Biochemist: What is the target, and where does the binder sit?

Structural biologist: It is a nuclear transport factor 2 family protein from Sphingomonas sp., possibly just one domain of it. The binder, a nanobody, lies across a patch made mostly of beta strands. All the structures and outcomes here are computed predictions, untested by experiment.

Biochemist: The target sequence is: MKTLSFVRRTSVIAAAIFAVAATPVFAQTDARVAAEIIKLAQAQIDATVAQRPVTERMSAISEDYTLFQAFSNTRIDGKDAVVALNSATDLGGGKTLVTRMLNSRVQVYGDMAILTYNTYSINQDREGATSAEQARVTRVYAQRGGRWQNVHTHISRPAMPN

The starting nanobody, numbered sequentially rather than by an antibody scheme, is: QVQLQESGGGLVQAGGSLRLSCVASGRTLAESLNVWFRQAPGKERKFVAAIVNEDTFYAESVKGRFTISRDNAKNTVHLQMNSLKPEDTAVYYCHSRHLKTKKAYWGKGTQVTVSS

Predicted complex (target, then binder):
Amino acid sequence: MKTLSFVRRTSVIAAAIFAVAATPVFAQTDARVAAEIIKLAQAQIDATVAQRPVTERMSAISEDYTLFQAFSNTRIDGKDAVVALNSATDLGGGKTLVTRMLNSRVQVYGDMAILTYNTYSINQDREGATSAEQARVTRVYAQRGGRWQNVHTHISRPAMPN
Amino acid sequence: QVQLQESGGGLVQAGGSLRLSCVASGRTLAESLNVWFRQAPGKERKFVAAIVNEDTFYAESVKGRFTISRDNAKNTVHLQMNSLKPEDTAVYYCHSRHLKTKKAYWGKGTQVTVSS
């Protein structure tokens, strides 16, 4: 039985390959979206406490934005209507002194997200008297053109005391 | 008749501490929203801190340096002010609003002066 002639072809593998552990893309995306959405909501709170113009406070809302405010049954449709109504409310002279965002949670569903939280605020009326108020807030966000926009907000309060 | 009396103000060097007290007569602070405000000369009165039930609130400029508390046995609200800065110089006012009656009261204020 004749031996085969051997031809050795050894491919020299260049450079050591550093294996990077792949993190799940979905989990990183959700955490980054959640942080961005909470940042957007916090920026609106901060602008309200600083008494910034309504257009600044609402810079993240979409053109087709809808709003249910506390103590109003009427849904407000569209960015222009919401900005106009909130600007008129500012002429009432009340202000928010501080707001805590509590118990926040973001649920991410592809290009849609739901933020829920409680607020606990200290307000001051035109006469200088203070009040403490709690609310429940739901915000719906949609990603459009690489940006997260607030497309809907619902605000409700606990039953009012007598 | 309800009265609020502030005390504990004074002159202190930057980095020092002061403890303000607001004692109420005629009404219990445990059933009230209690607020500290401050006013620097020529400026608007500004929110500093609040306590209602067990919840506390702070202006961003004082968070981590000031602590509000209530002593129910002495019917007193305190403001512990640490790491004081010259910009904390102001008259500090105690405000209280009873949660049920909605009646609101103000103290006469106590001066805090922080020197550099």
């Amino acid at each position: 039985m004749k031996t085969l002639s051997f031809v050795r072809r050894t491919s020299v593998i260049a450079a050591a390959i550093f294996a990077v552990a792949a993190t799940p893309v979905f989990a990183q995306t959700d955490a980054r979206v959640a942080a961005e959405i909470i940042k957007l909501a916090q920026a609106q709170i901060d602008a309200t406490v600083a008494q910034r113009p309504v257009t600044e406070r609402m810079s993240a809302i979409s053109e087709d934005y809808t709003l249910f405010q506390a103590f109003s049954n009427t849904r407000i449709d569209g960015k222009d209507a919401v900005v106009a109504l909130n600007s008129a409310t500012d002429l009432g002279g009340g202000k928010t002194l501080v707001t805590r965002m509590l118990n926040s949670r973001v649920q991410v569903y592809g290009d849609m997200a739901i933020l829920t939280y409680n607020t606990y605020s200290i307000n001051q009326d035109r006469e200088g008297a203070t009040s403490a108020e709690q609310a429940r807030v739901t915000r719906v966000y949609a990603q459009r053109g690489g940006r997260w926009q607030n497309v809907h907000t619902h605000i409700s309060r606990p039953a009012m005391p007598n | 008749q309800v009265q609020l009396q502030e005390s504990g103000g004074g002159l202190v060097q930057a980095g020092g501490s002061l403890r303000l007290s607001c004692v109420a007569s005629g009404r219990t602070l445990a059933e009230s929203l209690n607020v500290w405000f401050r006013q620097a000369p020529g400026k608007e009165r500004k929110f500093v801190a609040a306590i209602v039930n067990e919840d506390t609130f702070y202006a961003e400029s004082v968070k981590g340096r000031f602590t509000i508390s209530r002593d129910n046995a002495k019917n007193t609200v305190h403001l512990q002010m640490n790491s004081l800065k010259p910009e904390d110089t102001a008259v500090y006012y105690c405000h209280s609003r009873h949660l049920k009656t909605k009646k609101a009261y103000w103290g006469k204020g106590t001066q805090v002066t922080v020197s550099s």

How do they meet?

Structural biologist: The nanobody's framework residues Phe37 and Phe47 rest on target Leu97. Its CDR2 covers target Val98, Arg100, Tyr120 and Ile122, while CDR1 and CDR3 converge around target Thr130. Each variant is compared with the incumbent, the best design so far.

Biochemist: What does K102I do?

Structural biologist: The binder's Lys102, in CDR3, has no lasting contact with the target. Even so, isoleucine there is predicted to diminish binding greatly, and the model cannot place the variant reliably. The contacts do not explain this.

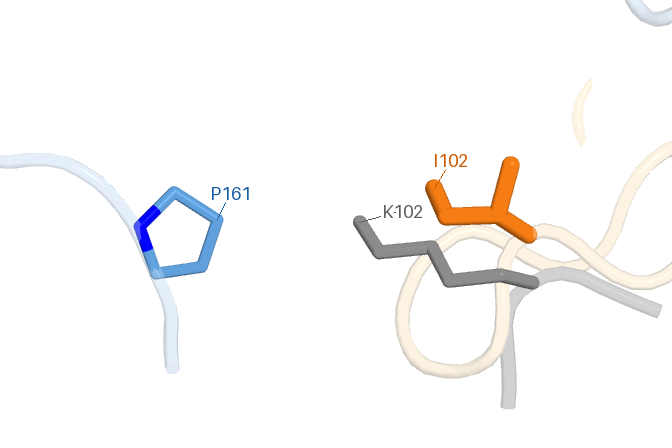
K102I is overlaid on the earlier pose near target Pro161, with the old side chain gray, the new one orange and the target's residues blue. Each close-up shows one of several predicted models, with close polar atoms joined by dashes; the text counts only contacts that most of the models share.

Biochemist: How about V35I/A50S/D55N?

Structural biologist: Val35 in CDR1 touches target Thr130, while Ala50 and Asp55 in CDR2 touch target Ile122 and Tyr120, respectively. Predicted affinity decreases sharply, with no dependable binding mode. Serine may be too polar beside the greasy Ile122, or isoleucine too bulky, but the three mutations cannot be separated.

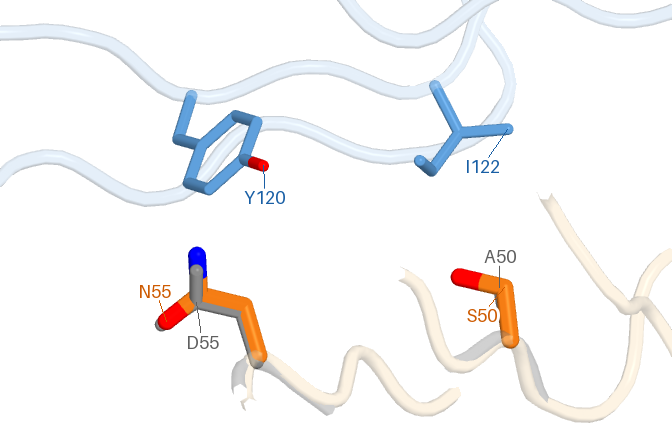
D55N and A50S are overlaid on the earlier pose, with target Tyr120 and Ile122.

Biochemist: And K103V?

Structural biologist: Lys103 in CDR3 also has no steady partner on the target. The mutation is predicted to diminish binding severely, leaving the placement uncertain. Again the contacts offer no reason, though trading a flexible, charged residue for a beta-branched hydrophobic one could alter the loop's shape.

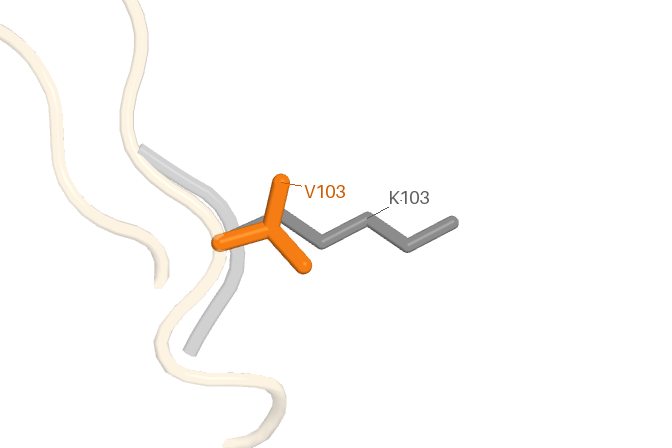
K103V is overlaid on the earlier pose, with no target residue near enough to draw.

Biochemist: What happens with R97I?

Structural biologist: The binder's Arg97, in CDR3, lies against target Ala129 and hydrogen-bonds to the backbone of target Thr130. A large decrease in predicted affinity follows, and no trustworthy complex emerges. Isoleucine's side chain cannot hydrogen-bond, so it may suit this exposed stretch of backbone poorly.

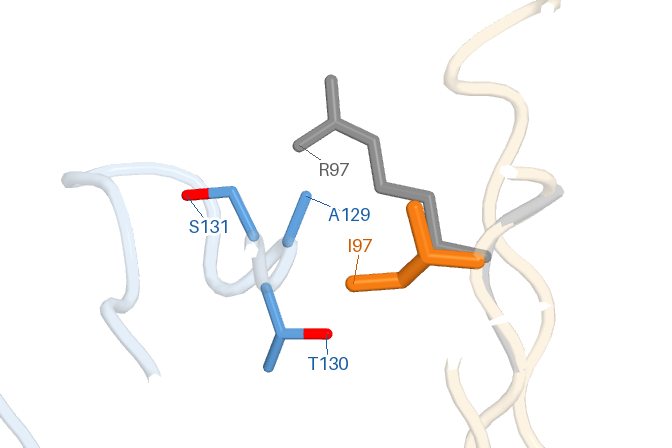
R97I is overlaid on the earlier pose, with target Ala129, Thr130 and Ser131.

Biochemist: What about T56F?

Structural biologist: Thr56 in CDR2 uses its backbone to hydrogen-bond with target Arg100. Phenylalanine is predicted to diminish binding markedly, and the docking becomes unreliable. A backbone bond needs no particular side chain, so any harm is probably indirect, perhaps from the ring disturbing CDR2.

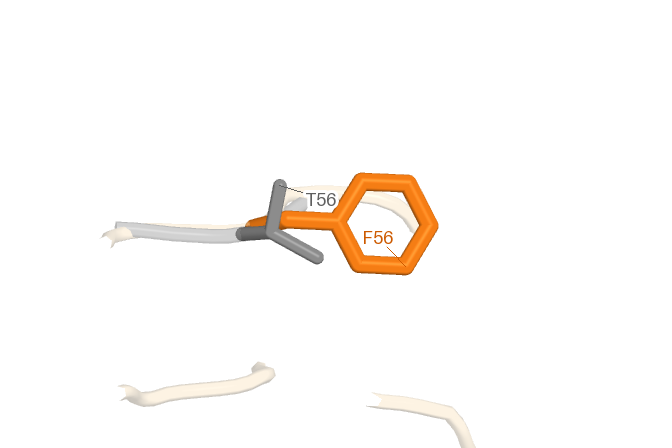
T56F is shown with no target residue close enough to draw.

Biochemist: How does V52I/F57Y fare?

Structural biologist: Both are in CDR2. Val52 only grazes target Tyr120 and Ala132, whereas Phe57 nestles among target Val98, Arg100, Tyr120 and Ile122. Predicted affinity decreases steeply, and the model settles on no clear arrangement. Tyrosine's hydroxyl may fit badly in that largely hydrophobic patch, although the added bulk at 52 could also be responsible.

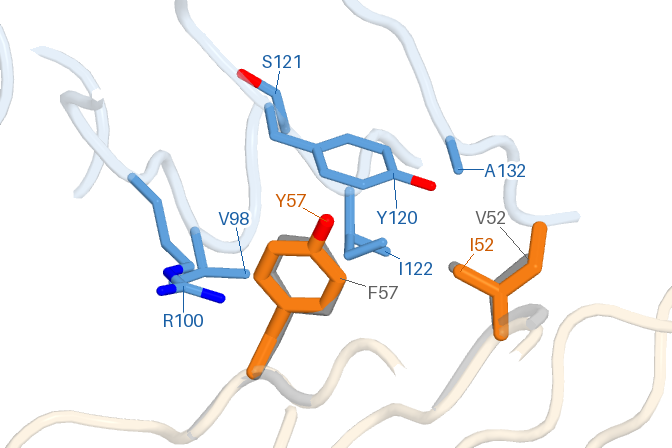
F57Y and V52I are overlaid on the earlier pose, with target residues including Val98, Arg100, Tyr120 and Ile122.

Biochemist: And T56L/H95Q?

Structural biologist: Thr56 has its backbone bond to target Arg100, and His95 in CDR3 touches and hydrogen-bonds to target Thr130. The pair is predicted to boost binding and becomes the incumbent. Leu56 preserves the backbone bond. Gln95 still bonds to Thr130 and also reaches the backbone of target Gly128 and Thr130. A flexible amide that both donates and accepts hydrogen bonds plausibly suits this spot, but Leu56 may share the credit.

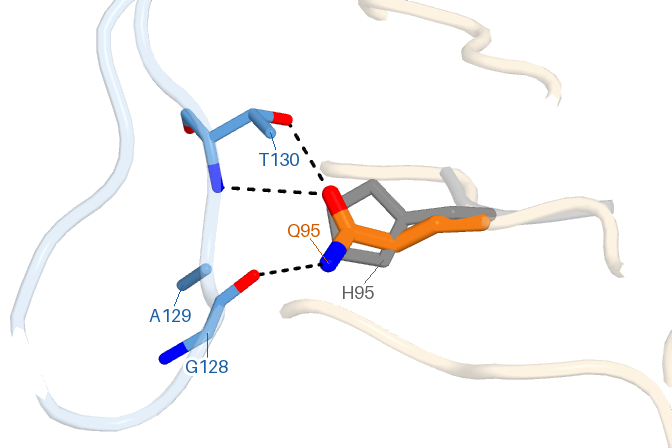
H95Q is shown with target Gly128, Ala129 and Thr130.

Biochemist: What does V35L/R97G do on that background?

Structural biologist: The binder's Val35 and Arg97 both lean on target Thr130, and Arg97 bonds to its backbone. This variant is predicted to diminish binding greatly. Leu35 still touches Thr130, but Gly97 makes no stable contact. The binder's Val52 and Ala104 pick up target Tyr120 and Ala129, respectively. However, its Phe37 loses Thr130, its Ala50 loses target Ile122, and its Gln95 loses the bond to Thr130's backbone. The interface seems to shift, whether from the missing arginine or the reshaped side chain at 35.

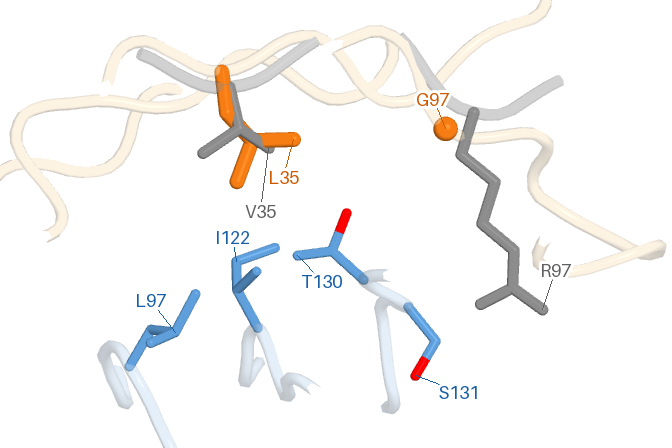
V35L and R97G are shown with target Leu97, Ile122, Thr130 and Ser131.

Biochemist: How about L33N/F57V?

Structural biologist: Leu33 in CDR1 lies against target Thr130 and Ser131, and the binder's Phe57 occupies the patch between target Val98 and Tyr120. Predicted affinity decreases drastically, with no convincing placement. Asparagine is polar and valine much smaller than phenylalanine, so both probably give up nonpolar contact, in unknown shares.

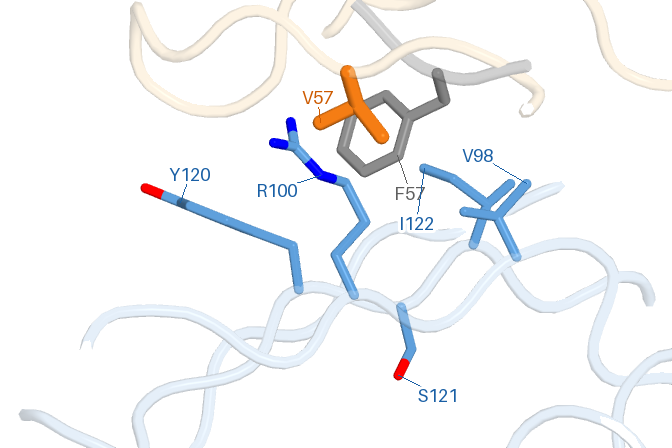
F57V is shown with target Val98, Arg100, Tyr120, Ser121 and Ile122.

Biochemist: And R97Y?

Structural biologist: In the incumbent, Arg97 rests on target Thr130 and bonds to its backbone. Tyrosine is predicted to diminish binding strongly, and the complex is left poorly defined. It has a hydrogen-bond donor, but the rigid ring may hold that group in the wrong place.

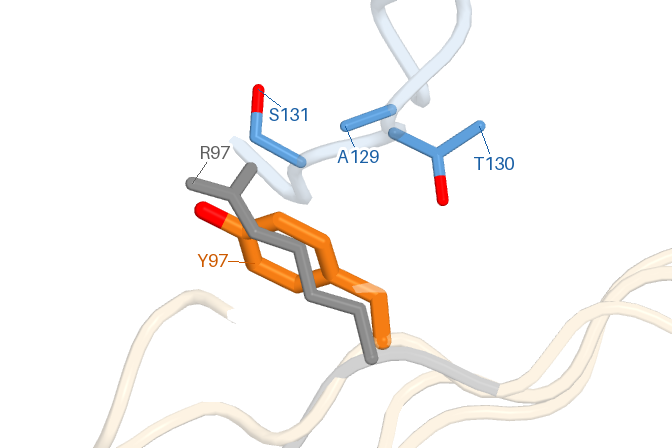
R97Y is overlaid on the earlier pose, with target Ala129, Thr130 and Ser131.

Biochemist: What comes of E54D/D55Y/K102R?

Structural biologist: The binder's Glu54 in CDR2 and Lys102 in CDR3 make no persistent contact. Its Asp55 touches target Tyr120 and, in this incumbent, forms a salt bridge with target Arg100. Predicted affinity increases, so all three mutations carry forward. Asp54 and Arg102 keep their charges and still have no steady partners. Tyr55 gives up the salt bridge but stays against Tyr120, which the binder's Val52 now contacts too. Ring-to-ring contact may be worth more here than an exposed ion pair, though no mutation is isolated.

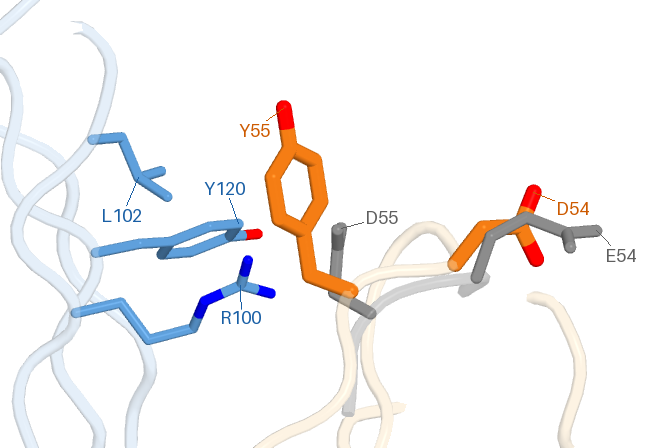
D55Y and E54D are shown with target Arg100, Leu102 and Tyr120.

Biochemist: What about Y55E/Q95S/R97N?

Structural biologist: The binder's Tyr55 sits on target Tyr120, its Gln95 bonds to target Gly128 and Thr130, and its Arg97 touches Thr130 and bonds to that backbone. Together the mutations are predicted to diminish binding, so the incumbent stays. Glu55 restores the salt bridge to target Arg100 and still touches Tyr120. Asn97 keeps the backbone bond without the snug contact, while Ser95, probably too short, disengages. The regained bridge apparently cannot offset what is lost.

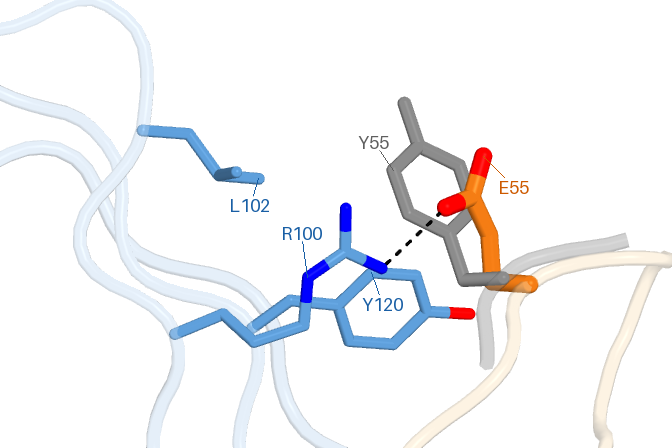
Y55E is shown with target Arg100, Leu102 and Tyr120.

Biochemist: And A104F?

Structural biologist: Ala104 in CDR3 just brushes target Ala129. With phenylalanine, predicted affinity increases, and this variant takes over as incumbent. The ring settles against Ala129, although the binder's Arg97 no longer leans on target Thr130. This mutation comes alone, so the gain is its own, probably because the ring covers a small nonpolar surface that alanine hardly reaches.

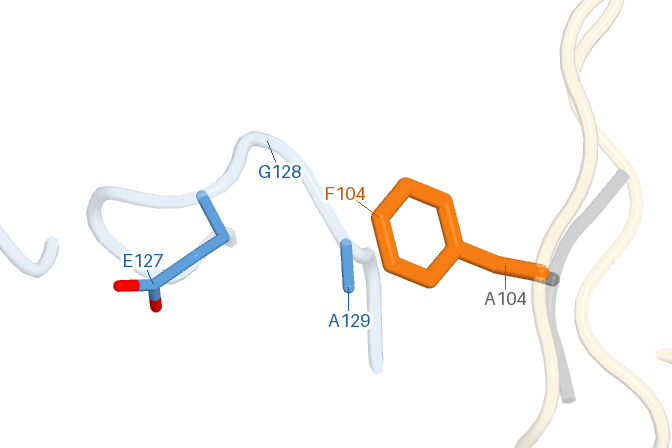
A104F is shown with target Glu127, Gly128 and Ala129.

Biochemist: How does Y55W/F57W/F104N fare?

Structural biologist: The binder's Tyr55 contacts target Tyr120, its Phe57 fills the neighboring patch, and its Phe104 covers target Ala129. The combination is predicted to diminish binding heavily, with no credible docking. The tryptophans may be too large, and asparagine removes the helpful ring at 104. Any of these could be the cause.

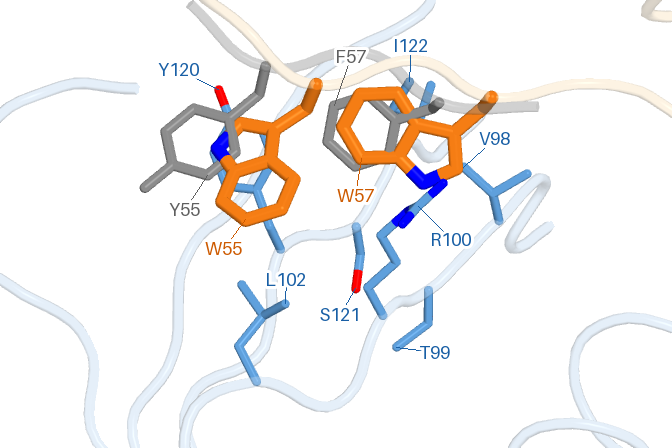
F57W and Y55W are shown with target residues including Val98, Arg100, Tyr120 and Ile122.

Biochemist: What does L33F/A50V/Y55N do?

Structural biologist: The binder's Leu33 touches target Ile122, Thr130 and Ser131, its Ala50 also meets Ile122, and its Tyr55 lies on target Tyr120. There is a steep decrease in predicted affinity, and the nanobody's position becomes uncertain. Enlarging both side chains beside Ile122 may crowd it, while Asn55 offers neither a ring nor a charge. Their separate effects are unknown.

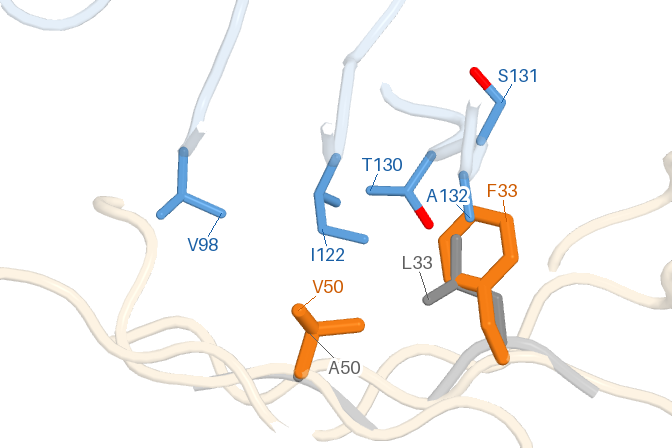
L33F and A50V are overlaid on the earlier pose, with target residues including Ile122, Thr130 and Ser131.

Biochemist: And L56I/R97Y?

Structural biologist: The binder's Leu56 makes the backbone bond to target Arg100, and its Arg97 touches target Ala129 and bonds to the Thr130 backbone. Predicted affinity decreases greatly, without a reliable complex. R97Y alone has a similar effect on an earlier incumbent, so it may well suffice, and little can be concluded about Ile56.

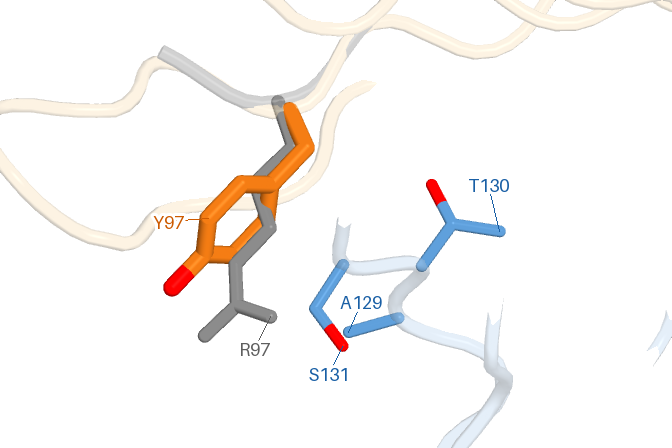
R97Y is overlaid on the earlier pose, beside target Ala129, Thr130 and Ser131.

Biochemist: Which design is best overall?

Structural biologist: The one carrying E54D/D55Y/T56L/H95Q/K102R/A104F. Its predicted affinity is far above that of the start, and its interface is modelled with confidence. Its sequence is: QVQLQESGGGLVQAGGSLRLSCVASGRTLAESLNVWFRQAPGKERKFVAAIVNDYLFYAESVKGRFTISRDNAKNTVHLQMNSLKPEDTAVYYCQSRHLKTRKFYWGKGTQVTVSS

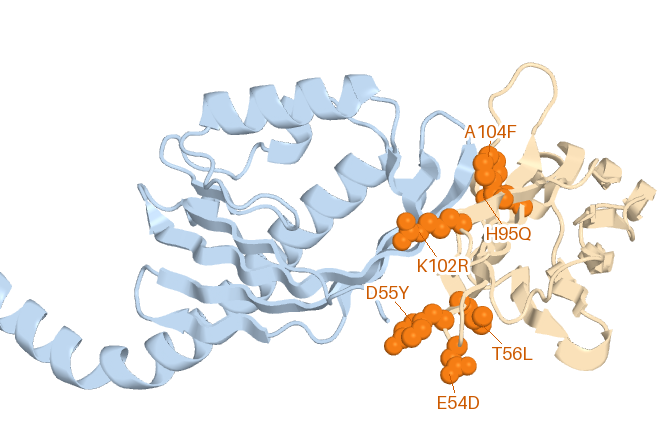
The whole final complex has the target in pale blue and the binder in pale orange, with side chains that differ from the start as orange spheres.

Biochemist: So what does this target want from a binder?

Structural biologist: The predictions favor nonpolar cover over the strands. Binder Phe37 and Phe47 sit on target Leu97, Phe57 fills the patch of target Val98, Arg100, Tyr120 and Ile122, and Tyr55 and Val52 meet Tyr120. Leu56 supplies a backbone bond to Arg100, whereas a salt bridge from binder position 55 appears dispensable.

Along target Gly128 to Thr130, they favor flexible hydrogen-bonding side chains, Gln95 and Arg97, with the ring of Phe104 over target Ala129. The clearest things to avoid, from single mutations, are isoleucine or tyrosine at binder position 97, phenylalanine at 56, isoleucine at 102 and valine at 103, even though those last two positions lack steady contacts. The predictions also favor leaving the binder's Leu33, Val35, Ala50 and Phe57 alone, more tentatively, since each is changed only in combination.